A nanobody against a helical face of an Adhaeribacter STAS/SEC14 domain protein

A helical surface that mixes aromatic and aliphatic side chains with amides and charges of both signs poses a matching problem. A binder has to cover the nonpolar parts while repaying polar groups for the water they lose. The target here was a STAS/SEC14 domain-containing protein from Adhaeribacter, possibly one domain of it, and the binder was a 112-residue nanobody. All structures were modeled, so every effect on binding is a prediction rather than a measurement.

Target sequence: MILHKDRYFEHLYDVKLDLVTVTWPDIENIYLPEIFHSVNVLVENVKNYNIKNILVDARETKLLASYEDADRVVKAFTYGLAQSQLQKLARIESVNYQRESSLKQLTLEMNATFSYKTMFFKDTKSAMDWLQGKETLNSYIYF

Starting nanobody: EVQLVESGGGLVQAGGSLRLSCVASGILVEDHALAWYRQPPGNERDWVATIFQGLTGYADSVKGRFTVSRDNAKNTLYLQMNSLEPEDTATYYCWDYFASIWGQGTLVTVSS

In silico complex, binder last:
């Protein structure tokens, strides 16, 4: 079921899994004001539908803004989700390993401010197994 | 504690102008991403405009008529609304994306 679609996100909701799946948008400096709003719509849907699980697919995401500005989008998302009933967020990493490493560090720094767990994965299967509570070889990689 | 307090709403004739203010406390407006949203009577909240570090973005319905700005010395966000139409009638809210808080809203009524 599609809860919302705009230029930046499509909110694909699976009621049975209590899961919303999104593709993380390209982050471009001149579009940041619109991206902040689009992220806010996603946060509001997580709140309004009491969504417990998010899968963020970042495999195709291009970073065309500074890390600082991109981090502010992630902070807005994270602080908004902290006010929801979210339990788990799984991110499928982009090919930009330096950015993914910086995001893991940012997540560790914010860890004390949120009540849900965040994990990073290289593929959809591992992410979905974790979201569904299945044990994996990487079951202790969490923040 | 972060607080946002809107003011400046009222009754205005179609074609008129109005400036809304949002006074912030607990944050510096220059360091945050801030927005105006509006809720028409009986409808959901709609995005109006966002300001972040000198960048601005607008909903298509208000482009060219509305301007978002800020005064860092007064710690205040503004919305200048020109060429007002009856469809602009709504409660206007200030929003802080980083604190995830709303102001209380200010009512704008545009008469035909």
């Amino acid at each position: 079921m599609i809860l919302h679609k705009d230029r930046y996100f499509e909110h694909l909701y699976d009621v049975k899994l209590d899961l919303v799946t999104v593709t993380w948008p390209d982050i471009e400096n001149i579009y940041l004001p619109e991206i902040f709003h689009s992220v806010n719509v996603l946060v509001e849907n997580v709140k309004n539908y009491n969504i417990k699980n998010i899968l963020v697919d970042a495999r195709e995401t291009k970073l065309l803004a500074s890390y600082e500005d991109a981090d502010r989008v992630v902070k807005a998302f994270t602080y908004g989700l902290a006010q929801s009933q979210l339990q788990k967020l799984a991110r499928i990493e982009s090919v930009n390993y330096q950015r993914e490493s910086s995001l893991k560090q940012l997540t560790l720094e914010m860890n004390a401010t949120f009540s849900y767990k965040t994990m990073f994965f290289k593929d959809t299967k591992s992410a979905m197994d974790w979201l569904q509570g299945k044990e994996t070889l990487n079951s202790y990689i969490y923040f | 504690e972060v607080q946002l307090v809107e003011s400046g709403g009222g009754l205005v004739q179609a074609g008129g102008s109005l400036r809304l203010s949002c006074v912030a406390s607990g944050i510096l407006v220059e360091d945050h991403a801030l927005a105006w949203y509006r809720q028409p009577p009986g409808n959901e909240r709609d995005w109006v405009a966002t300001i972040f570090q000198g960048l601005t973005g607008y909903a298509d319905s208000v482009k060219g008529r509305f301007t978002v700005s800020r005064d860092n010395a007064k710690n205040t966000l503004y919305l200048q609304m020109n060429s007002l139409e009856p469809e602009d009638t709504a409660t206007y809210y200030c929003w802080d994306y980083f604190a995830s808080i709303w102001g209380q809203g200010t009512l704008v009524t545009v008469s035909s």

Numbering is sequential along each chain, not by an antibody scheme. The starting nanobody, which served as the first baseline, approached target helices bearing Pro33, Phe36, His37, Asn40 and Arg72. It used all three CDR loops along with its framework residues Tyr37 and Trp47.

The first mutant changed Ala33 to Val in CDR1 and Trp95 to Thr in CDR3. Once these were introduced, the nanobody became a much weaker predicted binder. Ala33 had rested against target Phe36 and Trp95 against target Asn40, but the mutant could not be placed reliably. Crowding by valine or loss of the large indole could have been responsible, and the two were not separated.

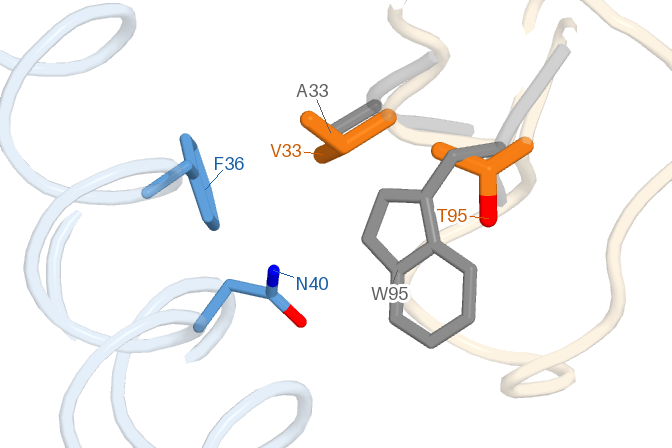
Ala33 to Val and Trp95 to Thr near target Phe36 and Asn40, with old side chains gray, new ones orange and target residues blue. Each close-up shows one of several predicted models, with close polar atoms joined by dashes; the text counts only contacts that most of the models share.

Next came Thr56 to Tyr in CDR2 with Tyr97 to Thr in CDR3. Against the baseline, the pair likely lost heavily on binding. Thr56 had only grazed target Pro33, whereas Tyr97 had lain across target Phe36, His37 and Asn40. No dependable binding mode emerged. Removing that broad ring contact was a plausible cause, though the change at 56 may have contributed.

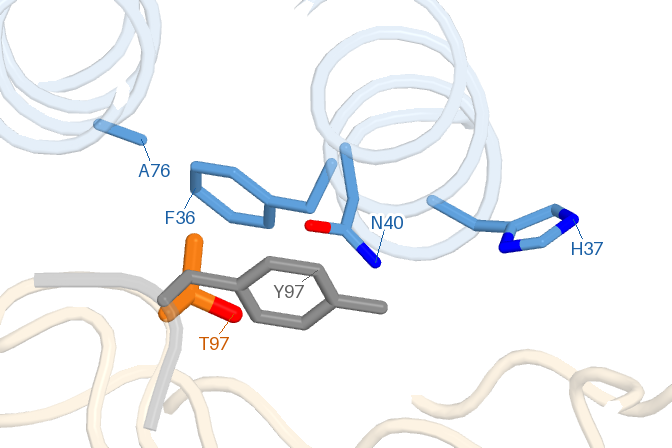
Tyr97 to Thr beside target Phe36, His37 and Asn40.

The binder with Leu55 to Met in CDR2 was a weaker predicted hit than the baseline. Both side chains packed against target Asn29 and Pro33, so the contacts did not explain the drop. The more flexible methionine may have paid more entropy to cover the same patch.

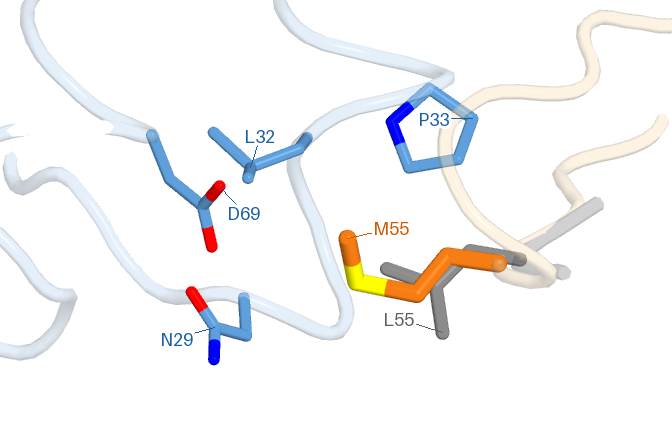
Leu55 to Met beside target Asn29 and Pro33.

With Phe98 to Glu in CDR3, the variant was predicted to bind the target far more strongly than the baseline. The phenyl ring had lain against target Phe36, Arg72 and Ala76. Glutamate gave up that spread of packing for a salt bridge with Arg72, and the backbone of binder Asp31 gained a hydrogen bond to the same arginine. Pairing the charge was apparently worth more than covering it with a ring. This mutant became the baseline.

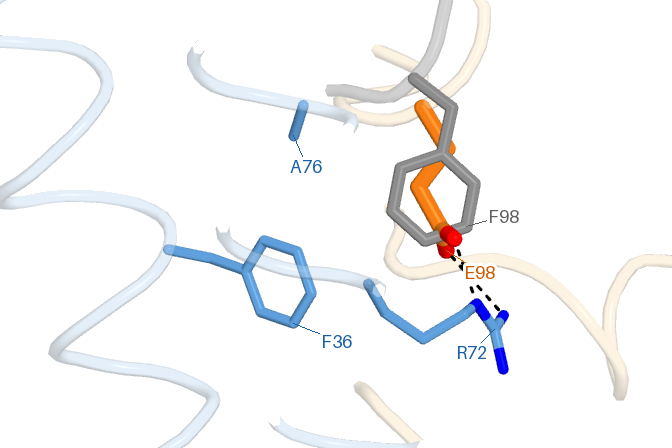
Phe98 to Glu among target Phe36, Arg72 and Ala76.

The computed outcome for Tyr97 to Trp, compared with the new baseline, was a large loss. Tryptophan touched the same target residues as tyrosine, Phe36, His37 and Asn40, leaving no obvious explanation. The bulkier indole may simply have fitted the space less well.

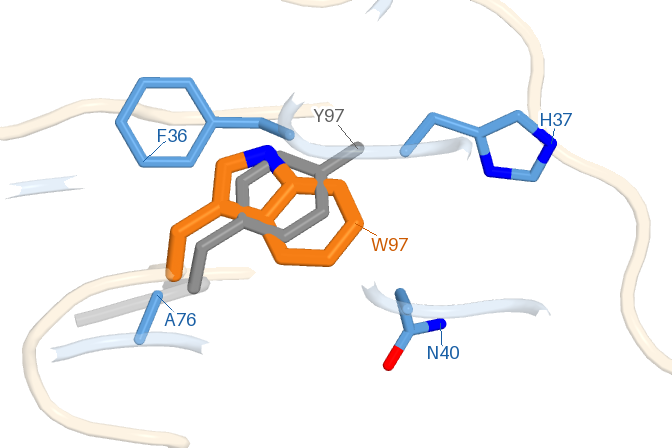
Tyr97 to Trp against target Phe36, His37 and Asn40.

Once Tyr97 was changed to Asp, the nanobody became a far weaker binder in the model. The tyrosine's packing on target Phe36, His37 and Asn40 gave way to an unreliable placement. A short carboxylate covers little surface and is costly to desolvate. Taken with the threonine and tryptophan mutants, this suggested a position suited to tyrosine's particular size and shape.

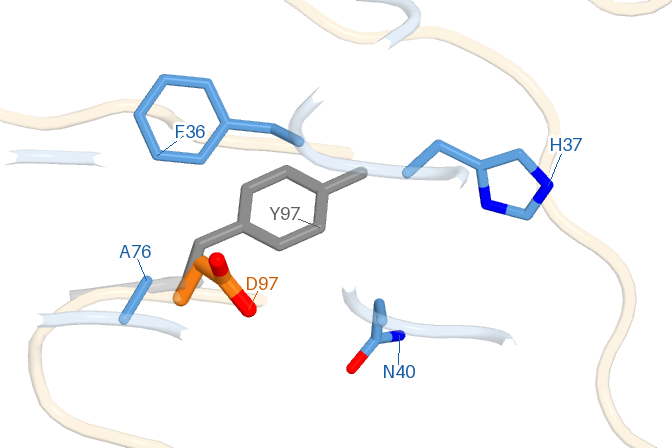
Tyr97 to Asp, overlaid on the earlier pose, near target Phe36, His37 and Asn40.

Against the baseline, Asp31 to Tyr in CDR1 likely lost by a wide margin on binding. The backbone hydrogen bond to target Arg72 survived, so the direct contact did not account for the result. Aspartate may have offered favorable charge near the arginine, or helped shape the loop.

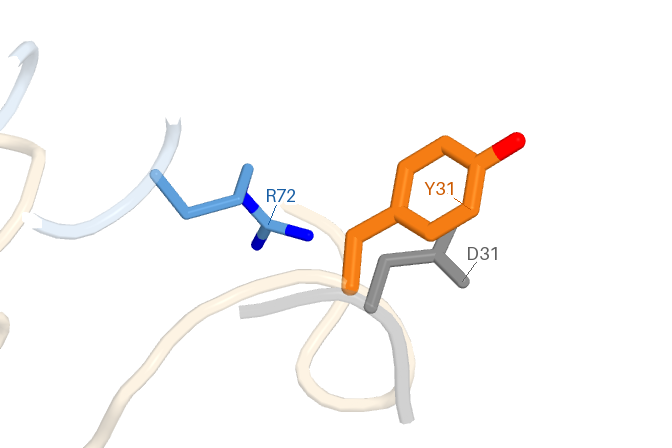
Asp31 to Tyr beside target Arg72.

The binder with Ser100 to Arg in CDR3 was a stronger predicted hit than the baseline. In that baseline, serine only brushed target Tyr79, Gly80 and Gln83. Arginine packed against Tyr79 and Gly80 and hydrogen-bonded to target Asn40 and Gln83, as suits a long chain tipped with several donors. These gains seemingly outweighed two costs: its charge sat near target Lys47, and binder Tyr37 lost its hydrogen bond to Asn40. Arg100 joined Glu98 in the baseline.

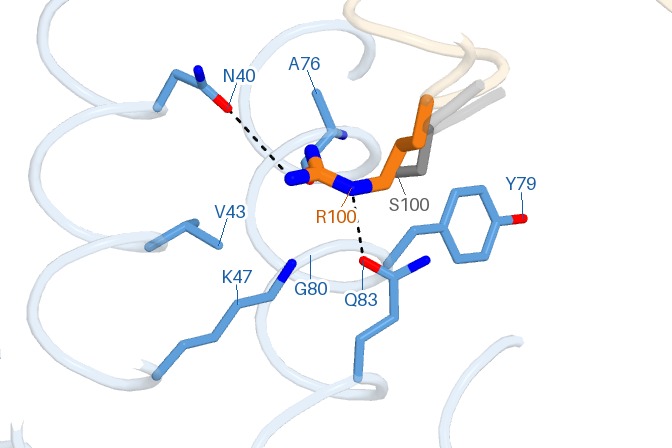
Ser100 to Arg among target Asn40, Lys47, Tyr79, Gly80 and Gln83.

A variant combining Phe52 to Ile in CDR2 with Arg100 to Lys was expected to bind much less strongly than the baseline. Phe52 had packed against target Leu32, Phe36, Asp69 and Arg72, while Arg100 had linked Asn40 and Gln83. The model found no convincing arrangement for the mutant. Isoleucine lacks a flat aromatic face and lysine lacks arginine's spread of donors, so either could have mattered.

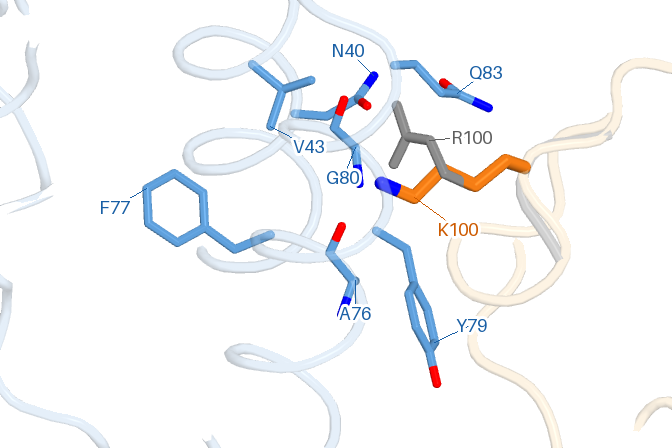
Arg100 to Lys, overlaid on the earlier pose, near target Asn40, Tyr79, Gly80 and Gln83.

For Gly57 to Leu in CDR2, the predicted outcome relative to the baseline was a large loss. Glycine had made glancing contact with target Pro33 and Glu34. Leucine lay against target Val43, Glu44 and Gly80 instead, because the nanobody had adopted a different pose. The original arrangement may have left no room for so large a side chain.

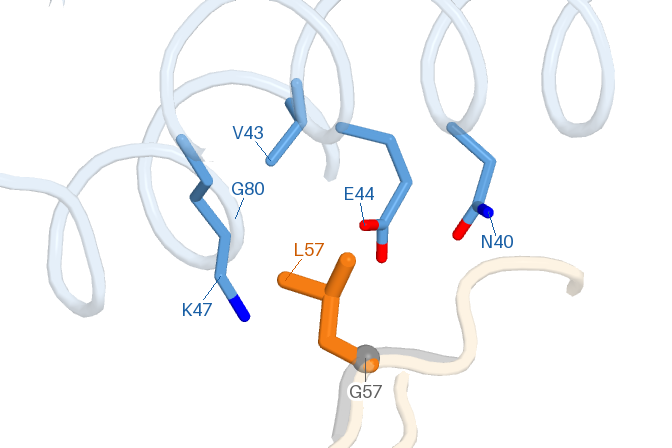
Gly57 to Leu near target Val43, Glu44 and Gly80, with the old binder overlaid on the new pose.

Once Phe52 to His was introduced, predicted binding became much weaker. Histidine still packed against target Leu32, Phe36 and Arg72 but no longer against Asp69, and binder Tyr37 regained its hydrogen bond to target Asn40. The smaller, more polar ring was probably a poorer partner for Leu32 and Phe36. Together with the isoleucine mutant, this pointed to a preference for a full nonpolar ring.

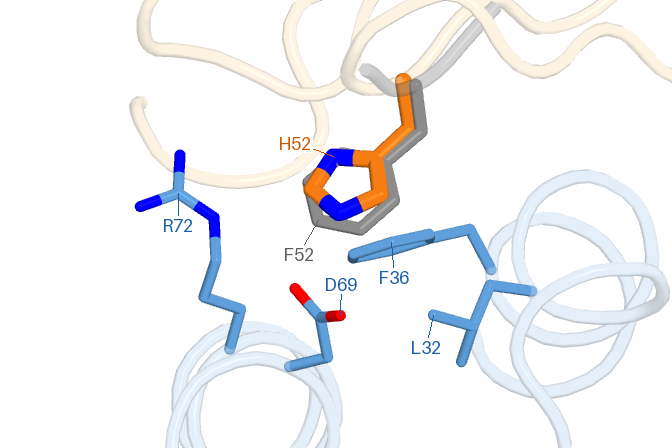
Phe52 to His among target Leu32, Phe36, Asp69 and Arg72.

Against the baseline, Thr50 to Ile in CDR2 likely lost badly on binding. Threonine had packed against target Pro33, and the mutant had no well-defined placement. Isoleucine replaces a hydroxyl with an ethyl group, so the added bulk or the lost polarity may have upset a close fit.

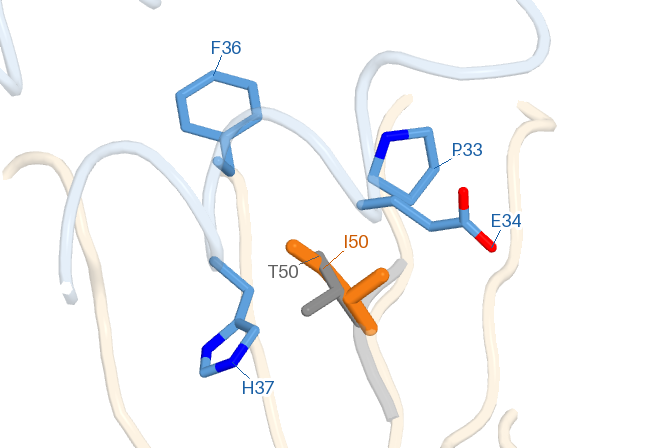
Thr50 to Ile, overlaid on the earlier pose, near target Pro33, Glu34, Phe36 and His37.

The binder with Thr56 to Phe was a weaker computed hit than the baseline. Like threonine, the ring only skimmed target Pro33. The contacts gave no clear reason for the decline, but the extra hydrophobic surface had evidently found little to cover.

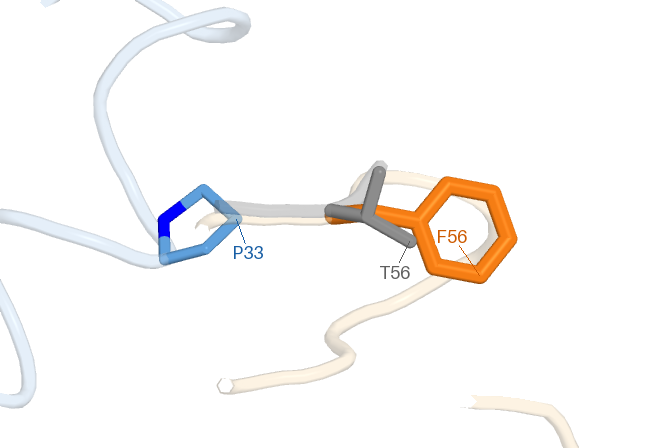
Thr56 to Phe near target Pro33.

With Gln53 to Asp in CDR2 and Arg100 to Ala, the variant was predicted to bind less strongly than the baseline. Gln53 had been in marginal contact with target Asp69 and Arg72. Aspartate formed a salt bridge with Arg72 but brought like charge close to Asp69. Alanine gave up arginine's hydrogen bonds and packing, keeping only a light touch on target Gln83. Elsewhere, binder Tyr37 recovered its bond to target Asn40, and Glu98 packed against Arg72. The repulsion, the missing arginine or both may have outweighed those gains.

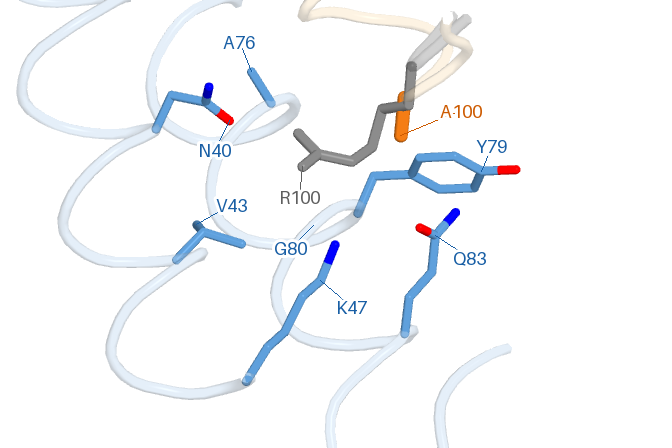
Arg100 to Ala near target Asn40, Tyr79, Gly80 and Gln83.

For Leu28 to Thr in CDR1 together with Gln53 to Asn, the modeled outcome against the baseline was a gain. Neither residue at 28 made lasting contact with the target. Asn53 replaced glutamine's marginal contacts with a hydrogen bond to target Asp69, which a neutral amide can donate without the repulsion an aspartate brings. That bond was a plausible source of the gain, although neither change was tried alone. Both were carried forward.

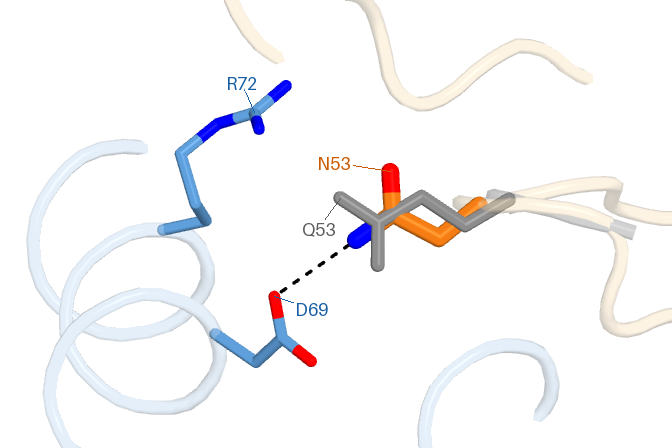
Gln53 to Asn beside target Asp69 and Arg72.

This mutant was the best design overall, differing from the start by Leu28 to Thr, Gln53 to Asn, Phe98 to Glu and Ser100 to Arg. Its interface was modeled with confidence, and its predicted binding was far better than that of the starting nanobody.

Final nanobody: EVQLVESGGGLVQAGGSLRLSCVASGITVEDHALAWYRQPPGNERDWVATIFNGLTGYADSVKGRFTVSRDNAKNTLYLQMNSLEPEDTATYYCWDYEARIWGQGTLVTVSS

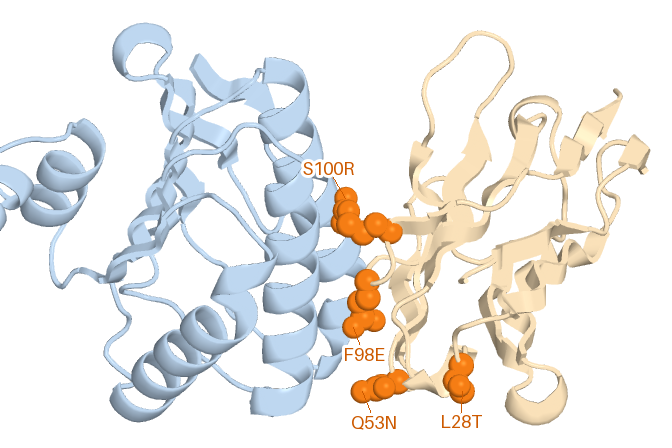
The whole final complex, with the target pale blue, the binder pale orange and side chains that differ from the start as orange spheres.

The predictions favored a closely fitted core with polar partners around it. In the core, binder Tyr97 covered target Phe36, His37 and Asn40, and binder Phe52 supplied a nonpolar ring against target Leu32 and Phe36. Binder Ala33 also met Phe36, framework Tyr37 and Trp47 flanked target His37, and Thr50 and Leu55 lay on target Pro33.

Around that core, the models favored glutamate at binder position 98 to pair with target Arg72, with Asp31 retained nearby. They favored arginine at 100 to reach target Asn40 and Gln83 and, less certainly, asparagine at 53 to donate to target Asp69. They argued against replacing Tyr97 or Phe52 with the residues tried, exchanging Leu55 for methionine, putting an aromatic ring at 31 or 56, and adding hydrophobic bulk at 50 or 57.